Engineer: A tyrosine on a loop sits at the heart of this site on our target, a PilZ domain-containing protein from Oceanospirillales.

The target sequence: MGAKKDQGVNPNRRMKERLPIPDLSIRVRQRSIFSLASDWRAAAGVDFNRYGLALQCNMPYKKGNRLYLSFRGPYISLDNVAAQVVSCERSGEGFRVGAVFLYWQEEEQYDVSFDNSLSRIERIYHDQYYSKASA

The starting nanobody: QVQLVETGGGLVQPGGSLRLSCTASGFTVSSYDMTWYRQAPGKQRELVAVIFRRTGRTNYTDSVRGRFTISRDNTKNMVYLQMNSLKPEDTAVYYCNVLGYDSWGQGTQVTVSS

Predicted starting complex, target first:
Amino acid sequence: MGAKKDQGVNPNRRMKERLPIPDLSIRVRQRSIFSLASDWRAAAGVDFNRYGLALQCNMPYKKGNRLYLSFRGPYISLDNVAAQVVSCERSGEGFRVGAVFLYWQEEEQYDVSFDNSLSRIERIYHDQYYSKASA
Amino acid sequence: QVQLVETGGGLVQPGGSLRLSCTASGFTVSSYDMTWYRQAPGKQRELVAVIFRRTGRTNYTDSVRGRFTISRDNTKNMVYLQMNSLKPEDTAVYYCNVLGYDSWGQGTQVTVSS
């Protein structure tokens, strides 16, 4: 049994280790109150865990913006995951965008299915990363 | 020192019931969102049920909704999982934890077999 942290009102979920996610195709759309059409854009995944991720994007997003994400990869198909932007910084020819997933933000709306789906993706990349380290 | 000890597993016939218990020490269960997870052979550990600290609201993965009930007893510092209408697919090691923690105890084995 490992040591237990005091998780008061603000648990350390966003500070959990994030993993590199090579070969995971991510598409992003932003909800717009003035548009009836949604534009999906490709983004490169930088790192990931079941609580949030970082993306390399070709356009900026403002802190507080809501994004919808779709994930595709070997044995991975997950759509319409809501996330909220927490950071956006210029990075190379584009922007590094940090976001947290919304499924865990509110008790009344906690989504166990998204928790499990995102945790499965996290485990796949955890196992890939640490299997290379054990060589 | 923080500990979570799971008990109450066993072998049961399909359609049967079991009640799992989680004894917490080193912290107060009512101060945290408490969970049950399970891990079947060859599968990844999955969240089964959660009980939230502030409201006592509960939520479940779809495959157990209506059959499993998470609860807590704050005076005994314990968390429970009542499992009814058990199916062979429920066979797994069950773990109690704080939501968001990734340190795990030994768990308790549940086997549903005819």
């Amino acid at each position: 049994m490992g040591a237990k942290k005091d998780q008061g009102v603000n648990p350390n979920r966003r500070m959990k280790e994030r993993l590199p996610i090579p070969d995971l195709s991510i598409r992003v759309r932003q909800r717009s109150i003035f548009s009836l059409a949604s534009d999906w854009r490709a983004a490169a995944g930088v790192d990931f865990n079941r609580y949030g991720l970082a993306l390399q994007c070709n356009m900026p997003y403002k802190k507080g913006n809501r994004l919808y994400l779709s994930f595709r990869g070997p044995y991975i198909s997950l759509d319409n995951v809501a996330a909220q932007v927490v950071s956006c910084e210029r990075s190379g020819e584009g922007f590094r965008v940090g976001a947290v997933f919304l499924y865990w933000q509110e008790e009344e709306q906690y989504d166990v299915s998204f928790d499990n789906s995102l945790s499965r993706i996290e485990r796949i990349y955890h196992d890939q990363y640490y299997s290379k380290a054990s060589a | 020192q923080v500990q979570l000890v799971e008990t109450g597993g066993g072998l049961v016939q399909p359609g049967g019931s079991l009640r799992l218990s989680c004894t917490a020490s080193g912290f107060t269960v009512s101060s945290y969102d408490m969970t049950w997870y399970r891990q079947a052979p060859g599968k990844q550990r999955e969240l089964v049920a959660v009980i939230f600290r502030r409201t006592g609201r509960t939520n479940y993965t779809d495959s157990v909704r209506g059959r499993f009930t998470i609860s807590r007893d704050n005076t005994k510092n314990m968390v429970y999982l009542q499992m009814n209408s058990l199916k062979p697919e429920d066979t797994a090691v069950y773990y109690c934890n704080v939501l968001g923690y990734d340190s795990w105890g030994q768990g308790t084995q549940v086997t549903v077999s005819s």

Analyst: That is target Tyr110, which meets binder Phe52, Asn59 and Leu99. All structures and outcomes here are computed predictions, not measurements. Numbering is sequential along each chain, with no antibody scheme. Each variant builds on the best binder so far, the parent sequence.

Engineer: How would you classify proline in place of Asp33, asparagine in place of Arg53 and glycine in place of Thr55?

Analyst: As affinity-reducing, by prediction. Removing Asp33 relieves a like-charge pairing with target Glu107, but Gly55 loses threonine's hydrogen bond to that glutamate. The loss may outweigh the relief, though no change is isolated.

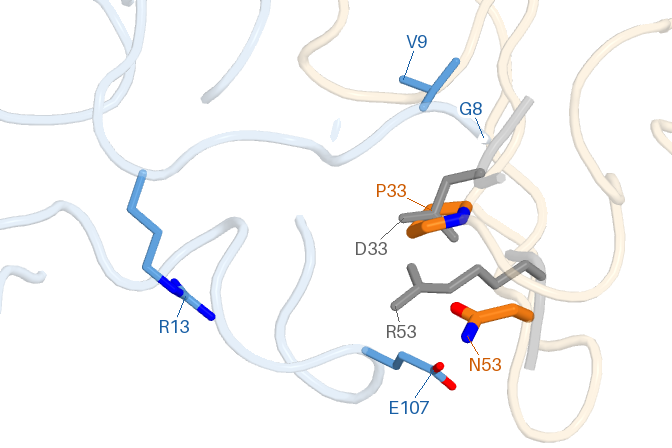
Asparagine in place of Arg53 and proline in place of Asp33 near target Val9, Arg13 and Glu107, with old side chains gray, new ones orange and target residues blue. Throughout, dashed lines are the polar contacts of just the one model drawn; some don't hold up in repeat predictions, and the text doesn't count them.

Engineer: Do leucine in place of Phe52, asparagine in place of Arg53 and glutamate in place of Gly100 tighten or loosen the modelled complex?

Analyst: They loosen it greatly, leaving no reliable pose. In CDR2, Phe52 lies against target Glu107 and Tyr110, so losing its ring is one plausible cause.

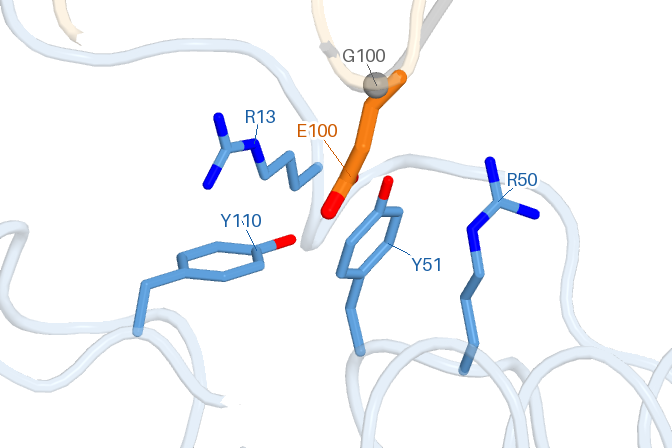
Glutamate in place of Gly100, overlaid on the parent pose near target Arg13, Arg50 and Tyr51.

Engineer: Does glutamine in place of Asn59 reduce predicted affinity?

Analyst: No, predicted affinity rises, making this the parent sequence. Asn59 hydrogen-bonds to the backbone of target Tyr110. Glutamine, one methylene longer, bonds to the backbones of both Tyr110 and Val112 and rests against both, so reach probably helps. The pose shifts, and binder Arg57 gains a salt bridge to target Glu107.

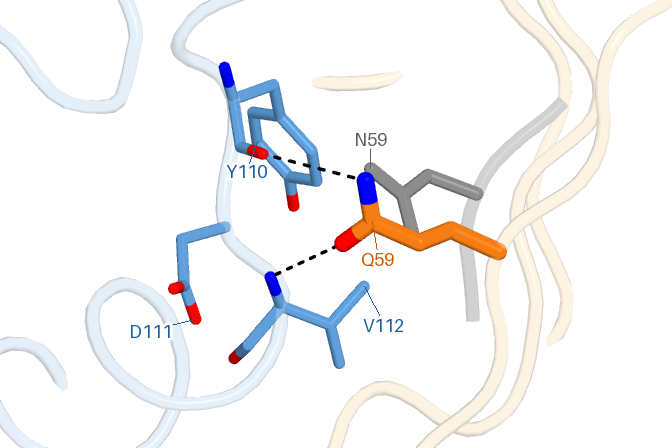
Glutamine in place of Asn59, with target Tyr110, Asp111 and Val112.

Engineer: Would serine in place of Phe27, aspartate in place of Ser31 and tyrosine in place of Arg57 make the binder better?

Analyst: Probably, yes; the prediction improves, and all three carry forward. Tyr57 gives up the salt bridge but lies along target Glu107 and Glu108, bonding to the latter's backbone as the pose shifts. Neither CDR1 position makes steady contact, although indirect contributions remain possible.

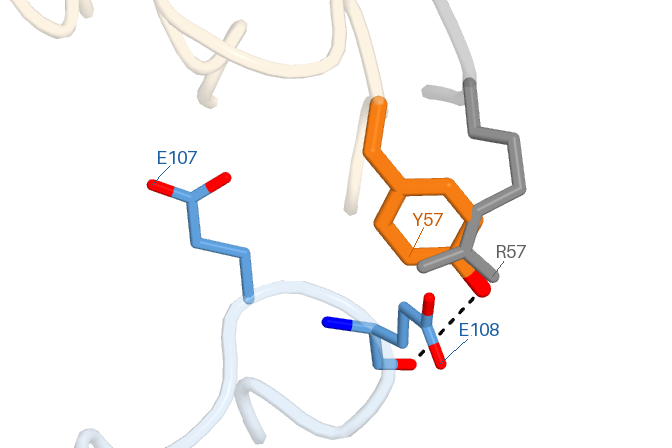
Tyrosine in place of Arg57, with target Glu107 and Glu108.

Engineer: With tryptophan in place of Gln59, would the modelled complex be more or less stable?

Analyst: Far less stable, with no convincing pose predicted. In this parent, Gln59 bonds to the backbone of target Glu108 and touches Tyr110. A bulky indole probably cannot fit so close against that loop.

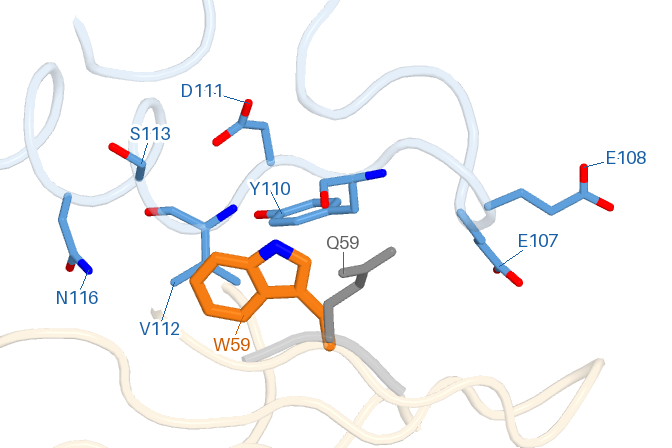
Tryptophan in place of Gln59, overlaid on the parent pose near target Glu108, Tyr110 and Val112.

Engineer: Is histidine in place of Tyr57 predicted to bind worse than the parent sequence?

Analyst: Yes, it is predicted to be worse. Histidine hydrogen-bonds to target Glu107 but loses tyrosine's packing. The pose shifts, and binder positions 57 and 59 both lose their bonds to the target's Glu108 backbone. The smaller ring seems to cover this patch less well.

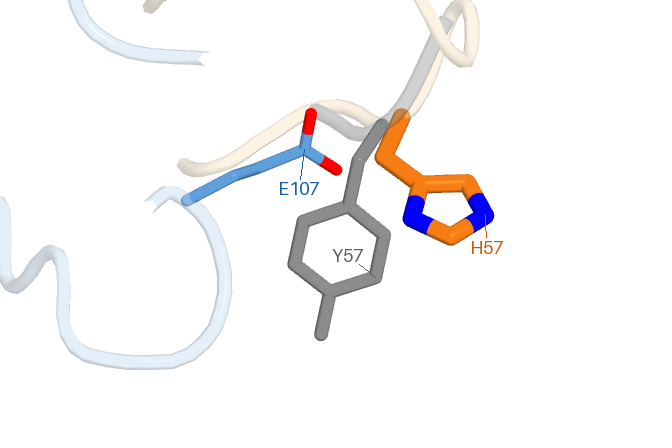
Histidine in place of Tyr57 beside target Glu107, with the parent overlaid on the new pose.

Engineer: How do you classify methionine in place of both Val50 and Gln59, with glutamate in place of Asp102?

Analyst: Strongly affinity-reducing in the prediction, and the pose is uncertain. Methionine cannot replace the hydrogen bond from glutamine's amide, and lengthening Asp102 may disturb its salt bridges with target Lys16 and Arg50. Any of the three changes could contribute.

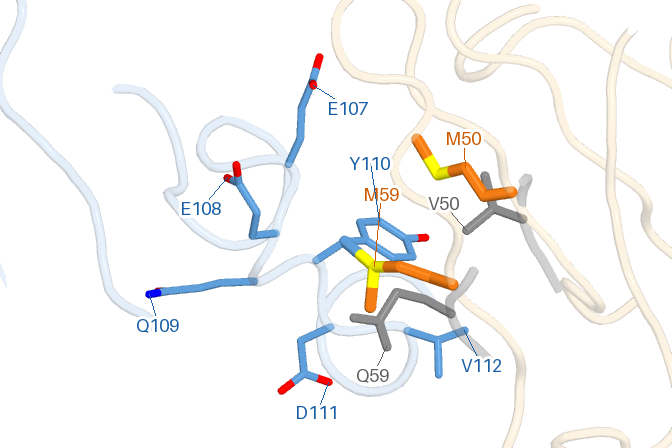
Methionine in place of Gln59 and Val50, near target Glu108, Tyr110 and Val112.

Engineer: Do valine in place of Tyr32, tryptophan in place of Tyr57 and arginine in place of Tyr101 tighten or loosen the computed complex?

Analyst: They loosen it greatly. Trp57 still touches target Glu108 but lacks the backbone bond, and Arg101 loses tyrosine's contact with target Pro11. Weakening CDR2 and CDR3 contacts together may explain the drop.

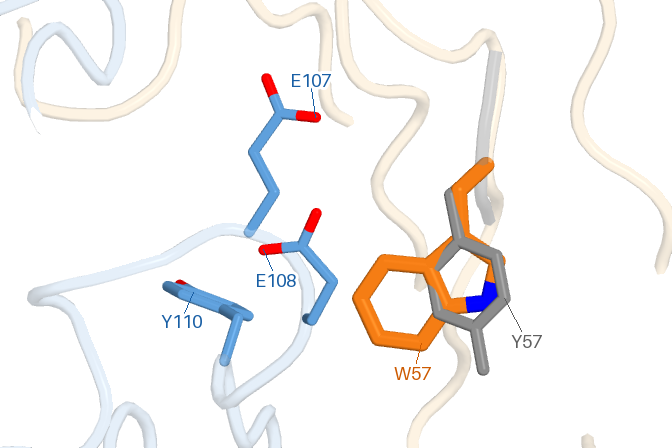
Tryptophan in place of Tyr57 near target Glu107, Glu108 and Tyr110, with the parent overlaid on the new pose.

Engineer: Do arginine in place of Tyr57, phenylalanine in place of Tyr101 and asparagine in place of Asp102 reduce predicted affinity?

Analyst: Yes, predicted affinity falls. The pose shifts, Arg57 only grazes the target's glutamates, and Phe101 leaves target Pro11. Neutral Asn102 cannot keep the salt bridges to target Lys16 and Arg50, a likely cost, though not an isolated one.

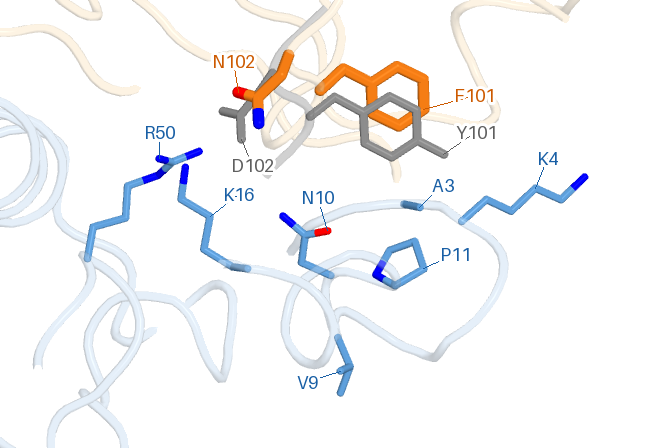
Asparagine in place of Asp102 and phenylalanine in place of Tyr101, near target Pro11, Lys16 and Arg50.

Engineer: Would methionine in place of Tyr32, lysine in place of Tyr57 and tyrosine in place of Gln59 improve the binder?

Analyst: Probably not; it looks far worse, with no dependable pose predicted. Both side chains that bond to the target's Glu108 backbone are replaced, and a ring at 59 may again be too bulky.

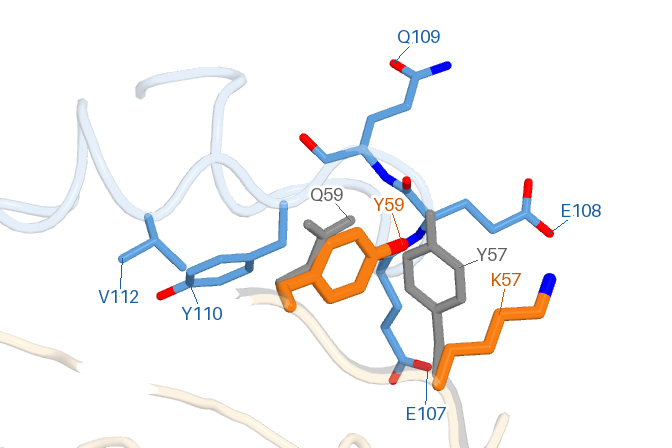
Tyrosine in place of Gln59 and lysine in place of Tyr57, overlaid on the parent pose near target Glu107, Glu108 and Tyr110.

Engineer: With asparagine in place of Gln59 and glutamate in place of Gly100, is the modelled complex more or less stable?

Analyst: Less stable, by prediction. Yet Glu100 gains a salt bridge to target Arg13 and a hydrogen bond to Asn10, while binder Asn59 still bonds to the target's backbone. The contacts do not explain the loss, though the shorter amide is a suspect.

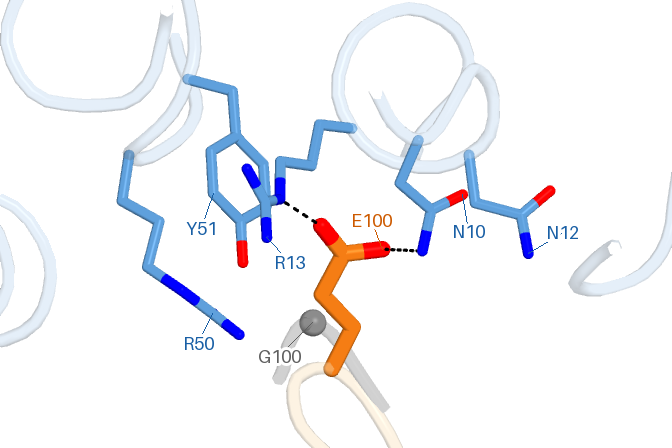
Glutamate in place of Gly100, with target Asn10, Arg13 and Tyr51.

Engineer: Is tyrosine in place of Gln59, with arginine in place of Gly100, expected to bind worse than the parent sequence?

Analyst: Yes, far worse, and the prediction settles on no clear pose. Besides replacing glutamine with a ring, this puts a large positive side chain near target Arg50, where glycine makes only faint contact. Crowding and repulsion are both plausible.

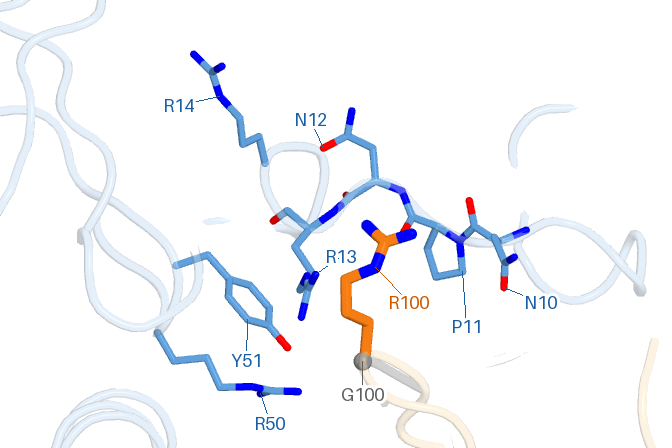
Arginine in place of Gly100, overlaid on the parent pose near target Arg13, Arg50 and Tyr51.

Engineer: How would you classify tryptophan in place of Phe52 with phenylalanine in place of Tyr101?

Analyst: As sharply affinity-reducing in the model, without a trustworthy pose. The larger ring may not fit Phe52's seat against target Glu107 and Tyr110. However, Phe101 also appears in an earlier weaker variant, so the missing hydroxyl could matter.

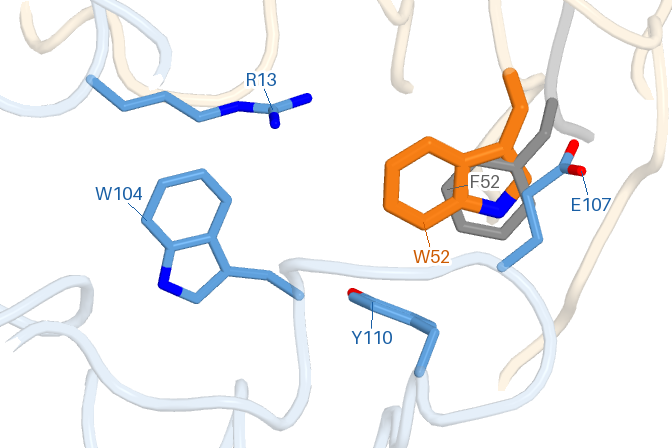
Tryptophan in place of Phe52, with target Trp104, Glu107 and Tyr110.

Engineer: Do asparagine in place of Tyr32, isoleucine in place of Phe52 and tyrosine in place of Leu99 tighten or loosen the modelled complex?

Analyst: They loosen it severely, and the binder's placement becomes uncertain. Phe52 and Leu99 both press against target Tyr110, so replacing them together may disrupt its hydrophobic surroundings.

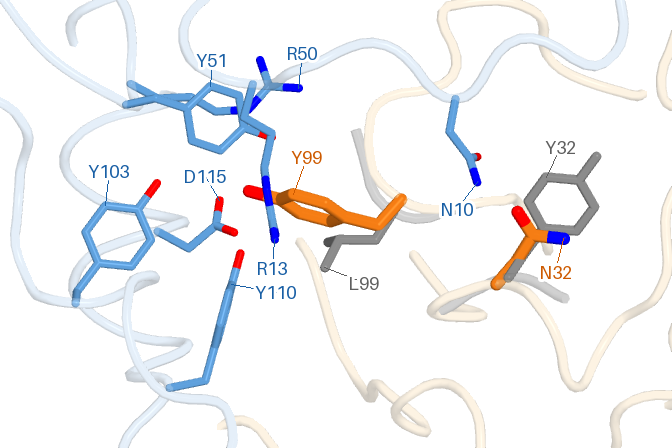
Tyrosine in place of Leu99 and asparagine in place of Tyr32, overlaid on the parent pose near target Arg13, Tyr51 and Tyr110.

Engineer: Do arginine in place of Tyr57 and tryptophan in place of Leu99 reduce predicted affinity?

Analyst: No, predicted affinity increases, and this becomes the parent sequence. Leu99 contacts only target Tyr110. In the shifted pose, the indole nestles among target Arg13, Tyr51, Trp104 and Tyr110, and Trp99 hydrogen-bonds to target Tyr110 and Asp115. Arg57 merely brushes the target, so filling this largely aromatic pocket is the likelier cause, although the changes come together.

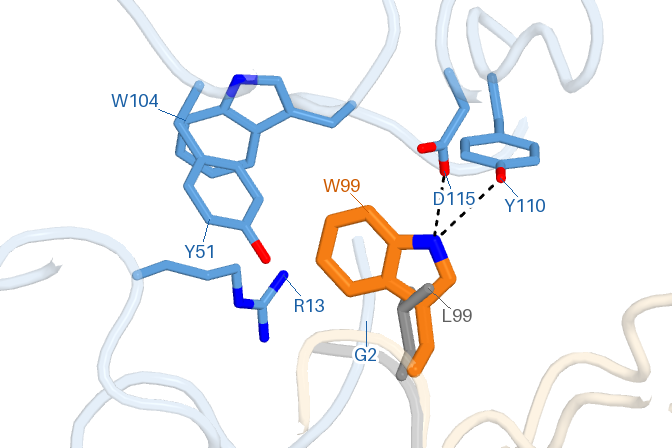
Tryptophan in place of Leu99, with target Arg13, Tyr51, Trp104, Tyr110 and Asp115.

Engineer: Would asparagine in place of Gln59 make this binder better?

Analyst: Probably not; the prediction is far worse. Asparagine keeps the bond to the target's Tyr110 backbone but loses the Val112 bond and the packing against Tyr110. Elsewhere, binder Arg53 loses its bond to target Ala3. This lone change again suggests that glutamine's length matters.

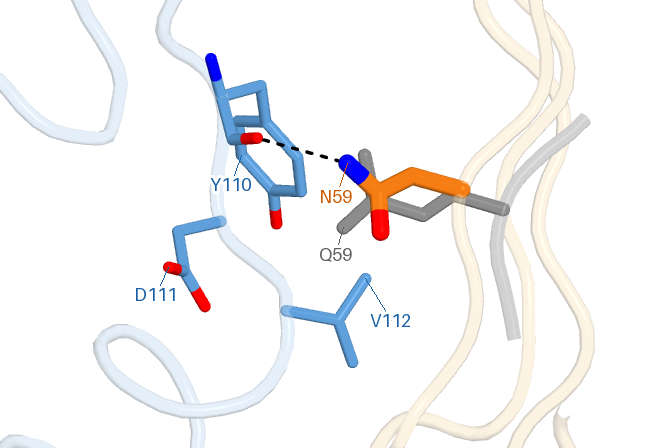
Asparagine in place of Gln59, with target Tyr110, Asp111 and Val112.

Engineer: Which design comes out best overall?

Analyst: The one carrying Ser27, Asp31, Gln59 and Trp99, with the original Arg57 restored. It is predicted to bind far better than the start, with a confidently modelled interface.

Its sequence: QVQLVETGGGLVQPGGSLRLSCTASGSTVSDYDMTWYRQAPGKQRELVAVIFRRTGRTQYTDSVRGRFTISRDNTKNMVYLQMNSLKPEDTAVYYCNVWGYDSWGQGTQVTVSS

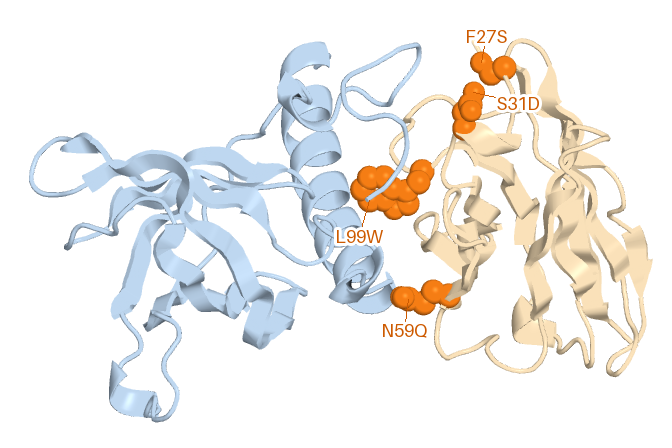
The whole final complex, with the target pale blue, the binder pale orange and side chains that differ from the start as orange spheres.

Engineer: What does this target want from a binder?

Analyst: The predictions favor surrounding target Tyr110 with phenylalanine at binder position 52, tryptophan at 99 to fill the neighboring pocket, and glutamine at 59 to reach the loop's backbone. Glutamine has the cleanest evidence, since the others rest on combined changes.

Around that core, they favor keeping Thr55 bonded to target Glu107, Tyr101 against target Val9 and Pro11, and Asp102 paired with target Lys16 and Arg50. Framework Gln44 and Leu47 hold the target's helical stretch from Val112 to Arg123. Binder position 57 accepts tyrosine or arginine, depending on context, while histidine falls short of tyrosine.

They argue against shorter, aromatic or nonpolar side chains at 59 and, less certainly, against replacing Phe52 or putting a charged residue in place of Gly100, even one that gains a salt bridge.